# Fitting a minibinder to the molybdenum-pterin-binding protein MopA

A histidine, able both to form hydrogen bonds and to offer a flat ring for packing, distinguished the chosen site on the molybdenum-pterin-binding protein MopA. Around it lay helical surfaces rich in alanine, leucine and valine, bordered by several arginines. The starting binder had 64 residues, arranged as two helices joined by a loop.

Target sequence: MVGSGGSSRGRRLPVRSAQEAPLSAAPDTPRLHLRIELAPGRRLGPGKIALMEAIAAHGSISAAGRAMDMSYRRAWQLVEEINALFGKPLVDSKVGGRRGGGASLTPAGLVVVARYRAIERAAGDLTRQHLDALAAELPTGGPGDDGDASL

Starting binder sequence: MEERKRRRIEELRDILEAYESWLPLIIAHFRNGAITPEEARQSLANIRRKREEYRRQLREVLRS

None of these binders was made or assayed, and every structure and binding effect described here was computed. Each design introduced mutations into the best design so far and was compared with it.

## Design 1

This design put asparagine in place of the binder's His29, which had hydrogen-bonded to the target's His58 and rested against its Ala67. Relative to the starting binder, predicted binding deteriorated. Asparagine only grazed those residues, probably because it was too short to bridge the gap.

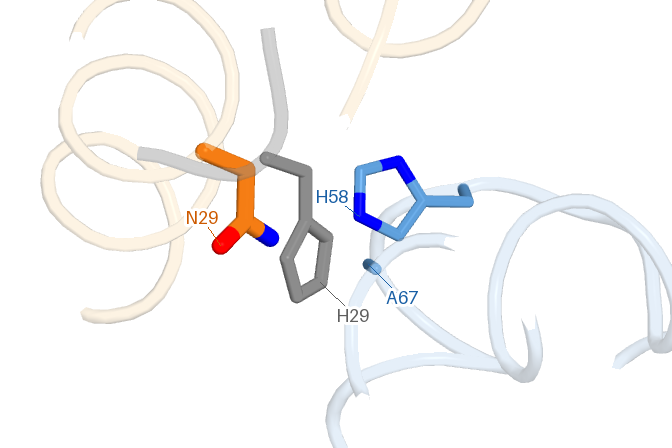
Asparagine in place of His29 near His58 and Ala67, with the old side chain gray, the new one orange and target residues blue. These views use one predicted model apiece and draw its polar contacts as dashes; the text counts only contacts that most of the models share.

## Design 2

Leucine was introduced in place of Ala18, which had no lasting contact with the target. The variant was predicted to engage MopA about as strongly as the starting binder did. Leucine reached the target's Val113 and Ala114, but the binder's Ile35 left the target's Ala67, perhaps offsetting the gain. The mutation was set aside.

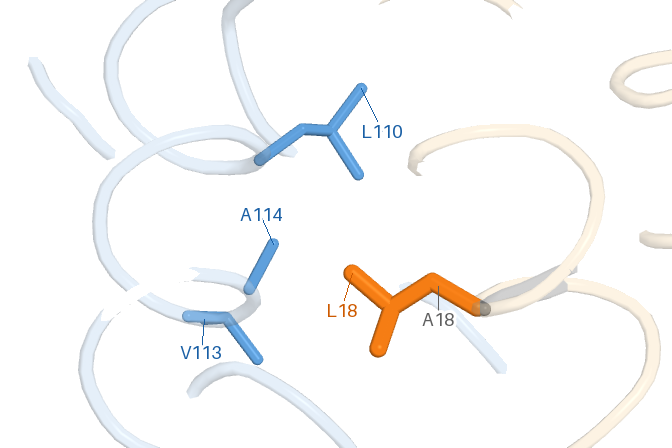
Leucine in place of Ala18 near the target's Leu110, Val113 and Ala114, with the old binder laid onto the new pose.

## Design 3

Alanine went in place of Leu25, which lay against the target's Glu53, and leucine in place of Tyr54, which brushed its Leu110. The variant was dropped, with far worse predicted binding. No reliable pose emerged. Both mutations removed bulk, but their effects could not be separated.

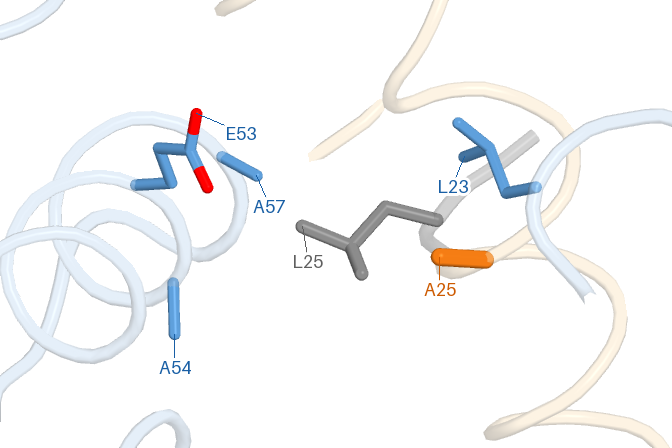
Alanine in place of Leu25 near the target's Leu23, Glu53, Ala54 and Ala57.

## Design 4

Aspartate was put in place of Glu39, a salt-bridge partner of the target's Arg66, and phenylalanine in place of Asn46, which hydrogen-bonded to the target's backbone at Ala56 and Ala57. With these mutations, the modelled grip was far worse. The binder could not be placed with confidence. A shorter acid may have fallen short of its partner, and phenylalanine's side chain could not form asparagine's hydrogen bonds.

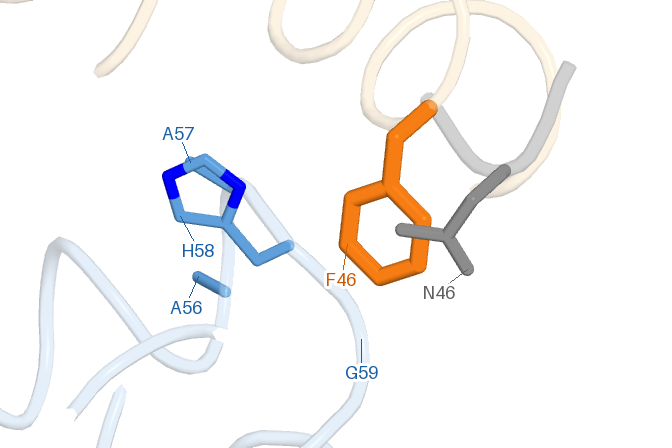
Phenylalanine in place of Asn46 near the target's Ala56, Ala57, His58 and Gly59.

## Design 5

Leucine in place of Ala18, which made no steady contact, was combined with lysine in place of Ala34, a loop residue touching the target's Ala67. Predicted binding improved, and this became the best design so far. Leu18 again covered the target's Val113 and Ala114, while Lys34 kept Ala67 and formed a salt bridge with the target's Asp69. Because leucine alone had changed little, the gain probably required the longer side chain at position 34.

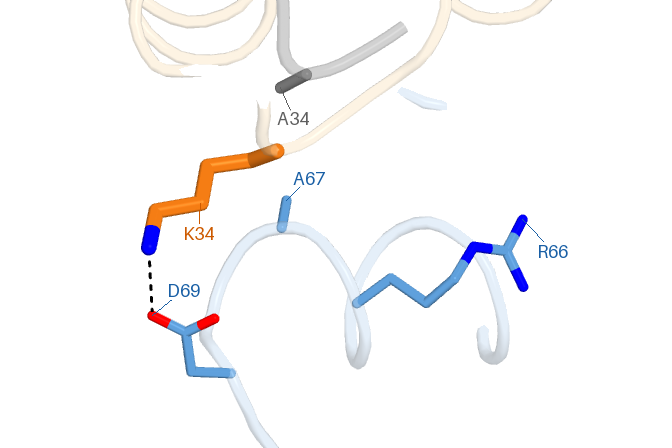
Lysine in place of Ala34 near the target's Arg66, Ala67 and Asp69.

## Design 6

Leucine stood in place of Glu39, the partner of the target's Arg66, and lysine in place of Ser43, which hydrogen-bonded to its His58. The variant was predicted to engage the target far less strongly than design 5 did. In a different pose, Leu39 lost contact and Lys43 bonded to the target's backbone at Ala57. Removing an acid and adding a base probably suited the nearby arginines poorly.

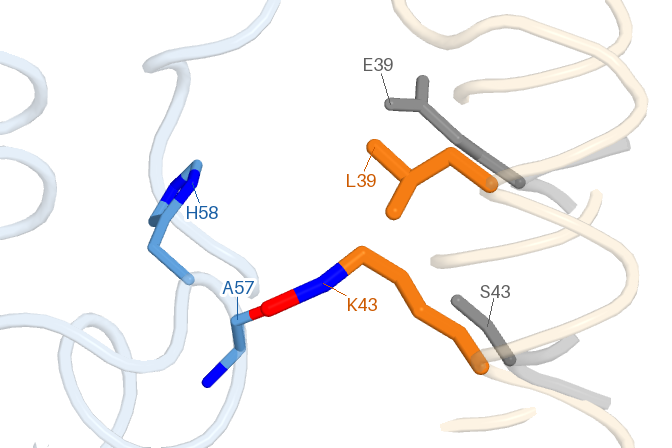
Lysine in place of Ser43 and leucine in place of Glu39, with the target's Ala57 and His58 and the old binder laid onto the new pose.

## Design 7

Aspartate was tried in place of Ser43, the hydrogen-bond partner of the target's His58. The variant was kept as the best design so far, with better predicted binding. Asp43 preserved that bond, touched the target's Ala57 and formed a salt bridge with its Arg98. The pose shifted, bringing the binder's Leu18 against the target's Arg117 at the cost of some other contacts. A short acid apparently suited both the histidine and its positively charged surroundings.

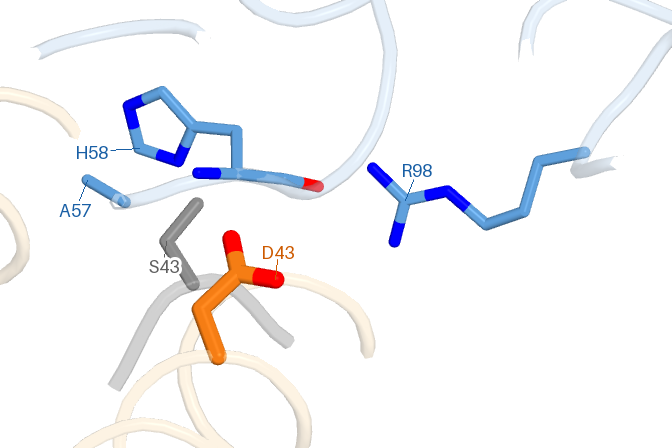
Aspartate in place of Ser43 near the target's Ala57, His58 and Arg98.

## Design 8

This design had valine in place of Ile15, tryptophan in place of Leu18 and glutamate in place of Ser21. Ile15 had touched the target's Leu110, Leu18 its Val113, Ala114 and Arg117, and Ser21 nothing steadily. The predicted grip was far worse, and no dependable pose was found. Tryptophan may have crowded the interface, although either companion could have contributed.

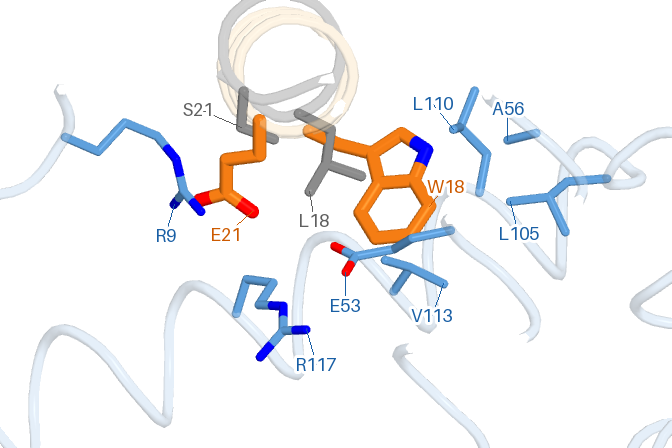
Tryptophan in place of Leu18 and glutamate in place of Ser21, laid onto the earlier pose near the target's Glu53, Leu110, Val113 and Arg117.

## Design 9

Arginine was introduced in place of Tyr19, whose ring lay against the target's Leu110. Relative to design 7, computed binding deteriorated. Arginine found no steady partner, and the binder's Glu11, Asp43 and Ile47 also lost contacts. A flexible, charged side chain was probably a poor cover for leucine.

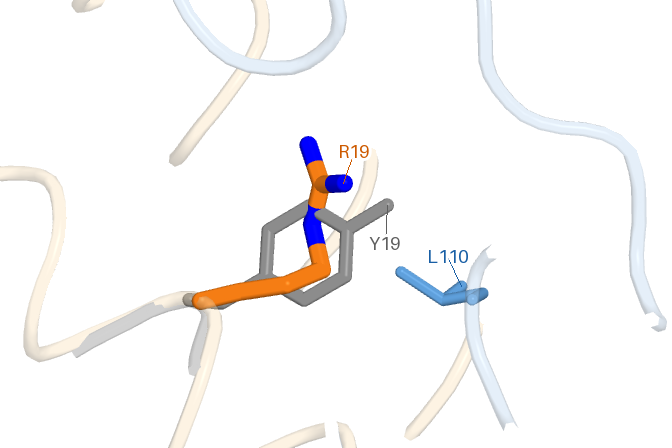
Arginine in place of Tyr19 near the target's Leu110.

## Design 10

Arginine went in place of Lys34, which met the target's Ala67 and Asp69, and phenylalanine in place of Tyr54, which touched its Leu110. The variant was predicted to engage MopA about as strongly as design 7 did, and was not retained. Arg34 touched the same residues, trading the salt bridge for a hydrogen bond to Ala67's backbone, and Phe54 stayed on Leu110. Asp43 lost its salt bridge, which therefore seemed dispensable here.

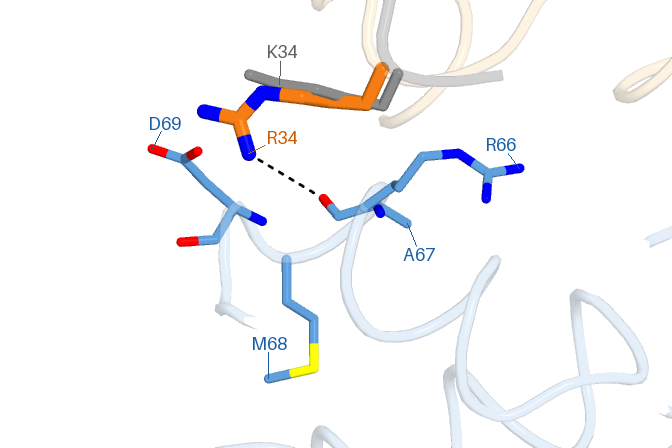
Arginine in place of Lys34 near the target's Arg66, Ala67, Met68 and Asp69.

## Design 11

Histidine was put in place of Leu18, isoleucine in place of Trp22 and tyrosine in place of Leu25. On the target, Leu18 had covered Val113, Ala114 and Arg117, Trp22 had covered Glu53, Ala56 and Leu110, and Leu25 had skimmed Ala57. The variant was dropped, its predicted binding far worse. Its placement was uncertain, and no single mutation could be blamed from this design alone.

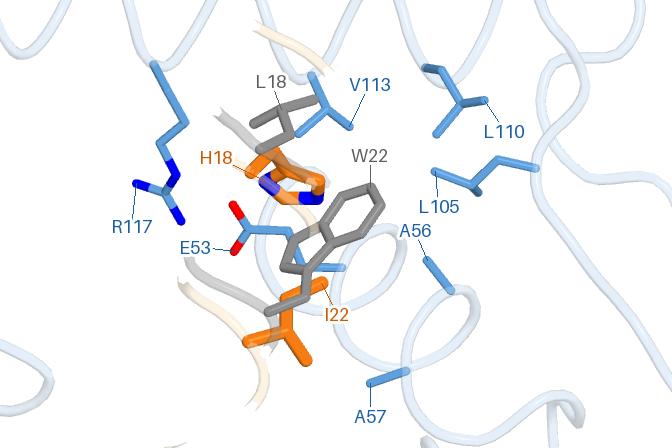
Isoleucine in place of Trp22 and histidine in place of Leu18 near the target's Glu53, Ala56, Leu110 and Val113.

## Design 12

Glutamine stood in place of Glu17, which grazed the target's Arg121, and phenylalanine in place of Lys34, the partner of its Ala67 and Asp69. The modelled grip was about the same, so design 7 remained the reference. Gln17 hydrogen-bonded to Arg121, and Phe34 lay against the target's Arg66 and Ala67. Salt bridges disappeared at binder positions 34 and 43 but appeared at Glu11 and Asp14, so the changes may have balanced.

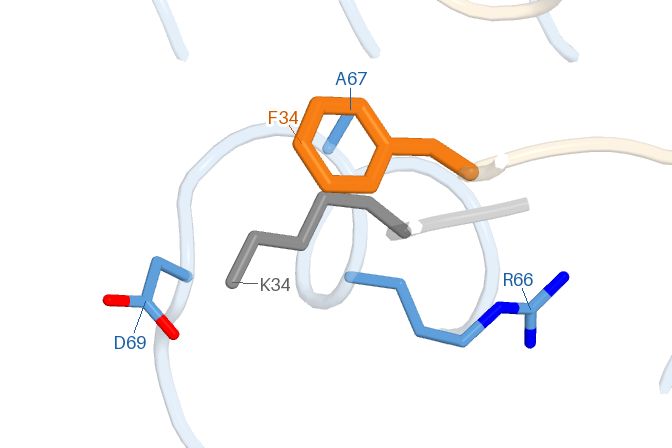
Phenylalanine in place of Lys34 near the target's Arg66, Ala67 and Asp69.

## Design 13

The only mutation was histidine in place of Leu18, which covered the target's Val113, Ala114 and Arg117. Predicted binding deteriorated sharply, leaving no credible pose. This mutation could thus have accounted for the result of design 11. Since small alanine had been tolerated earlier, the likely problem was a polar ring forced against a largely nonpolar patch.

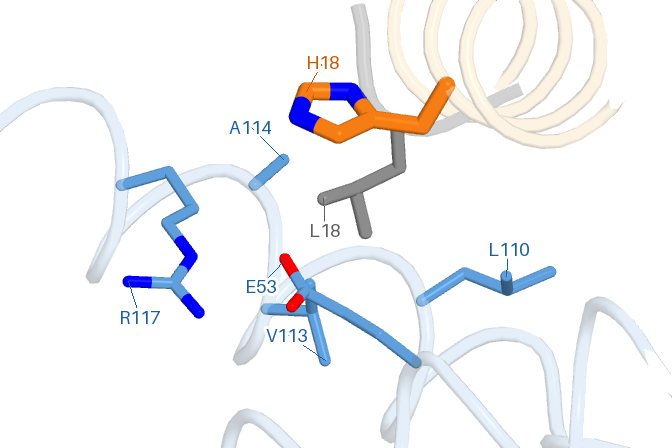
Histidine in place of Leu18 near the target's Glu53, Leu110, Val113, Ala114 and Arg117.

## Design 14

Glutamine went in place of Leu18 and lysine in place of Trp22, residues that together covered the target's surface around Ala56, Leu110 and Val113. The variant was predicted to engage MopA far less strongly than design 7 did. The binder adopted another pose in which neither new residue made lasting contact, plausibly because polar groups were costly to bury on the original patch.

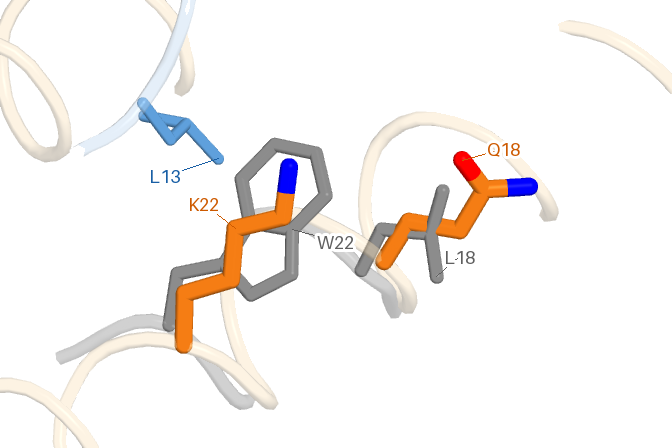
Lysine in place of Trp22 and glutamine in place of Leu18, with the target's Leu13 and the old binder laid onto the new pose.

## Design 15

This design had valine in place of Glu11, glutamine in place of Ile15 and phenylalanine in place of Ala28. Glu11 had touched the target's Val111 and Ile15 its Leu110, while Ala28 had no regular partner. The variant was dropped for far worse predicted binding. No pose was trustworthy. A polar amide beside Leu110 was one possible cause, but was not tested alone.

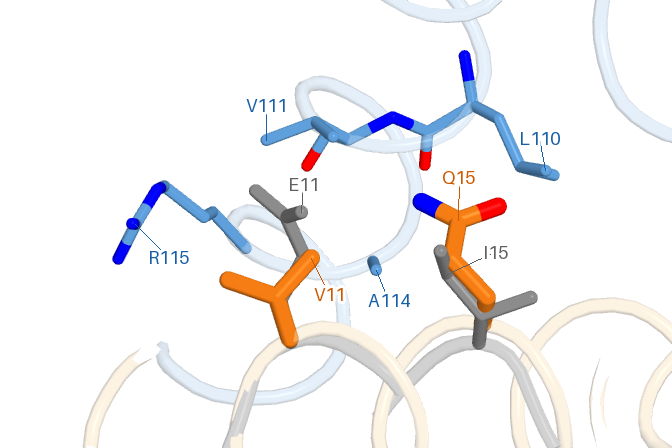
Glutamine in place of Ile15 and valine in place of Glu11, laid onto the earlier pose near the target's Leu110, Val111, Ala114 and Arg115.

## Design 16

Methionine was put in place of Leu18, on the target's Val113 patch, and asparagine in place of Asp43, the partner of its Ala57, His58 and Arg98. The computed grip was far worse, with no well-defined pose. Although both mutations looked conservative, one removed leucine's branched shape and the other a negative charge, and either might have mattered.

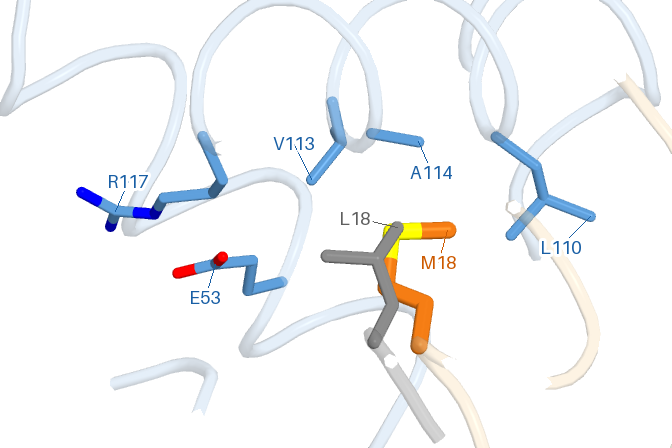
Methionine in place of Leu18 near the target's Glu53, Leu110, Val113, Ala114 and Arg117.

## Design 17

Phenylalanine went in place of Tyr19, isoleucine in place of Trp22 and arginine in place of Ala28. Tyr19 had touched the target's Leu110, Trp22 its Glu53, Ala56 and Leu110, and Ala28 nothing consistently. Predicted binding improved, making this the best design so far. Phe19 stayed on Leu110, Ile22 met the target's Ala57, and Arg28 remained free. The binder's Leu18 and Leu25 now reached Glu53, while its Glu39 left the target's Arg66 for Arg99. Smaller nonpolar side chains may have let the helix seat better, but no mutation could be credited individually.

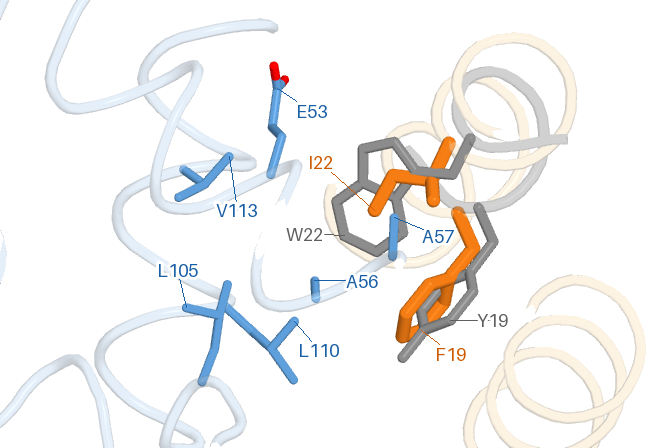
Isoleucine in place of Trp22 and phenylalanine in place of Tyr19 near the target's Glu53, Ala56, Ala57 and Leu110.

## Design 18

Methionine stood in place of Ile15, aspartate in place of Glu39 and tyrosine in place of Ile47. On the target, Ile15 had touched Leu110, Glu39 had paired with Arg99, and Ile47 had skimmed Ala56 and Ala57. The variant was predicted to engage MopA far less strongly than design 17 did. Without a reliable pose, the cause remained unresolved.

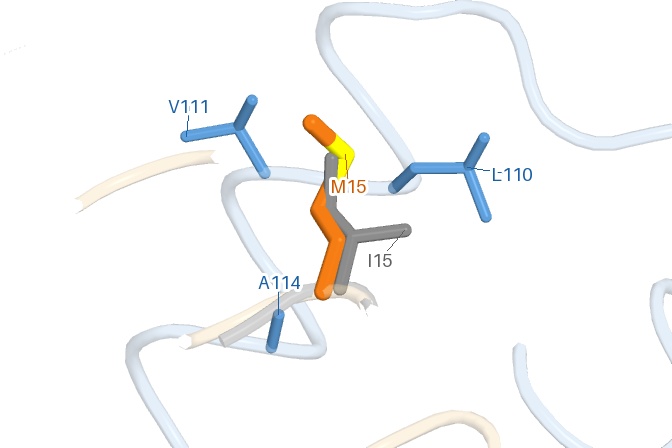
Methionine in place of Ile15, laid onto the earlier pose near the target's Leu110, Val111 and Ala114.

## Design 19

Histidine went in place of Glu17, methionine in place of Leu25 and aspartate in place of Asn32. Glu17 had grazed the target's Arg121, Leu25 had rested on its Glu53, and Asn32 had no steady partner. The prediction showed neither gain nor loss, and the mutations were not kept. His17 hydrogen-bonded to Arg121, Met25 retained Glu53, and Asp32 stayed free. The added bond was perhaps too peripheral to help.

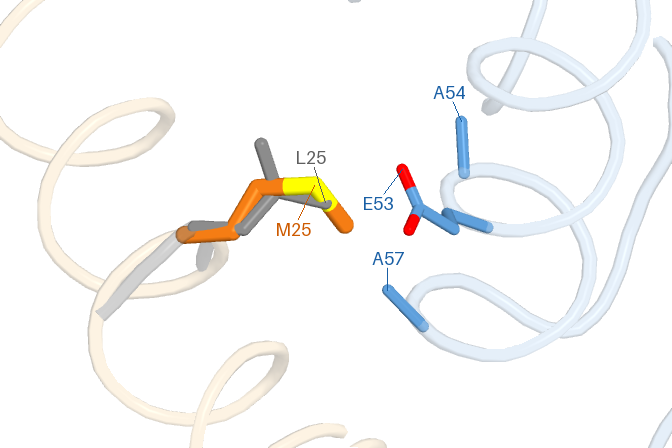
Methionine in place of Leu25 near the target's Glu53, Ala54 and Ala57.

## The resulting binder

Design 17 was the best overall, with a confidently modelled interface and far better predicted binding than the starting binder. It carried the mutations to Leu18, Phe19, Ile22, Arg28, Lys34 and Asp43.

Final binder sequence: MEERKRRRIEELRDILELFESILPLIIRHFRNGKITPEEARQDLANIRRKREEYRRQLREVLRS

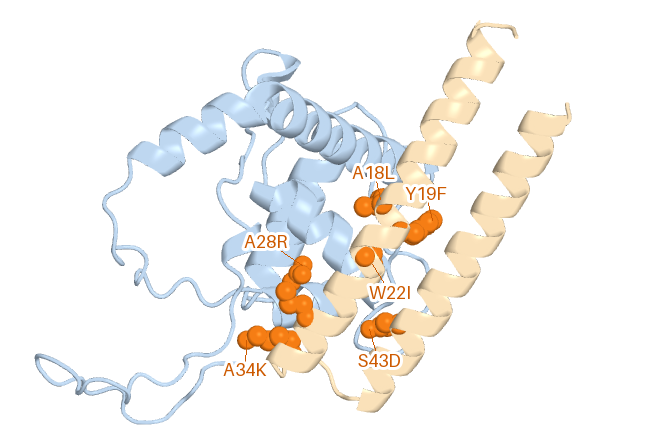
The final complex, with the target pale blue, the binder pale orange and side chains that differ from the start as orange spheres.

## What MopA asked of a binder

The predictions favored a nonpolar face on the binder's first helix. Ile15 and an aromatic residue at position 19 covered the target's Leu110, with help from Tyr54 on the second helix. Leu18 covered the target's Val113 and Ala114, while Ile22, Leu25 and Ile26 lay along its Glu53 and Ala57.

Around the target's His58, the predictions favored hydrogen bonds from the binder's His29 and Asp43, with Ile35 packed alongside. Acids at binder positions 39 and 43 complemented the target's arginines, although their partners varied with the pose. Position 34 accepted several large side chains beside the target's Ala67.

The clearest mutations to avoid, each predicted to weaken binding on its own, were histidine at position 18, arginine at 19 and asparagine at 29. Every design that altered Ile15 or Glu39 also fared far worse in the models, although always with other mutations present.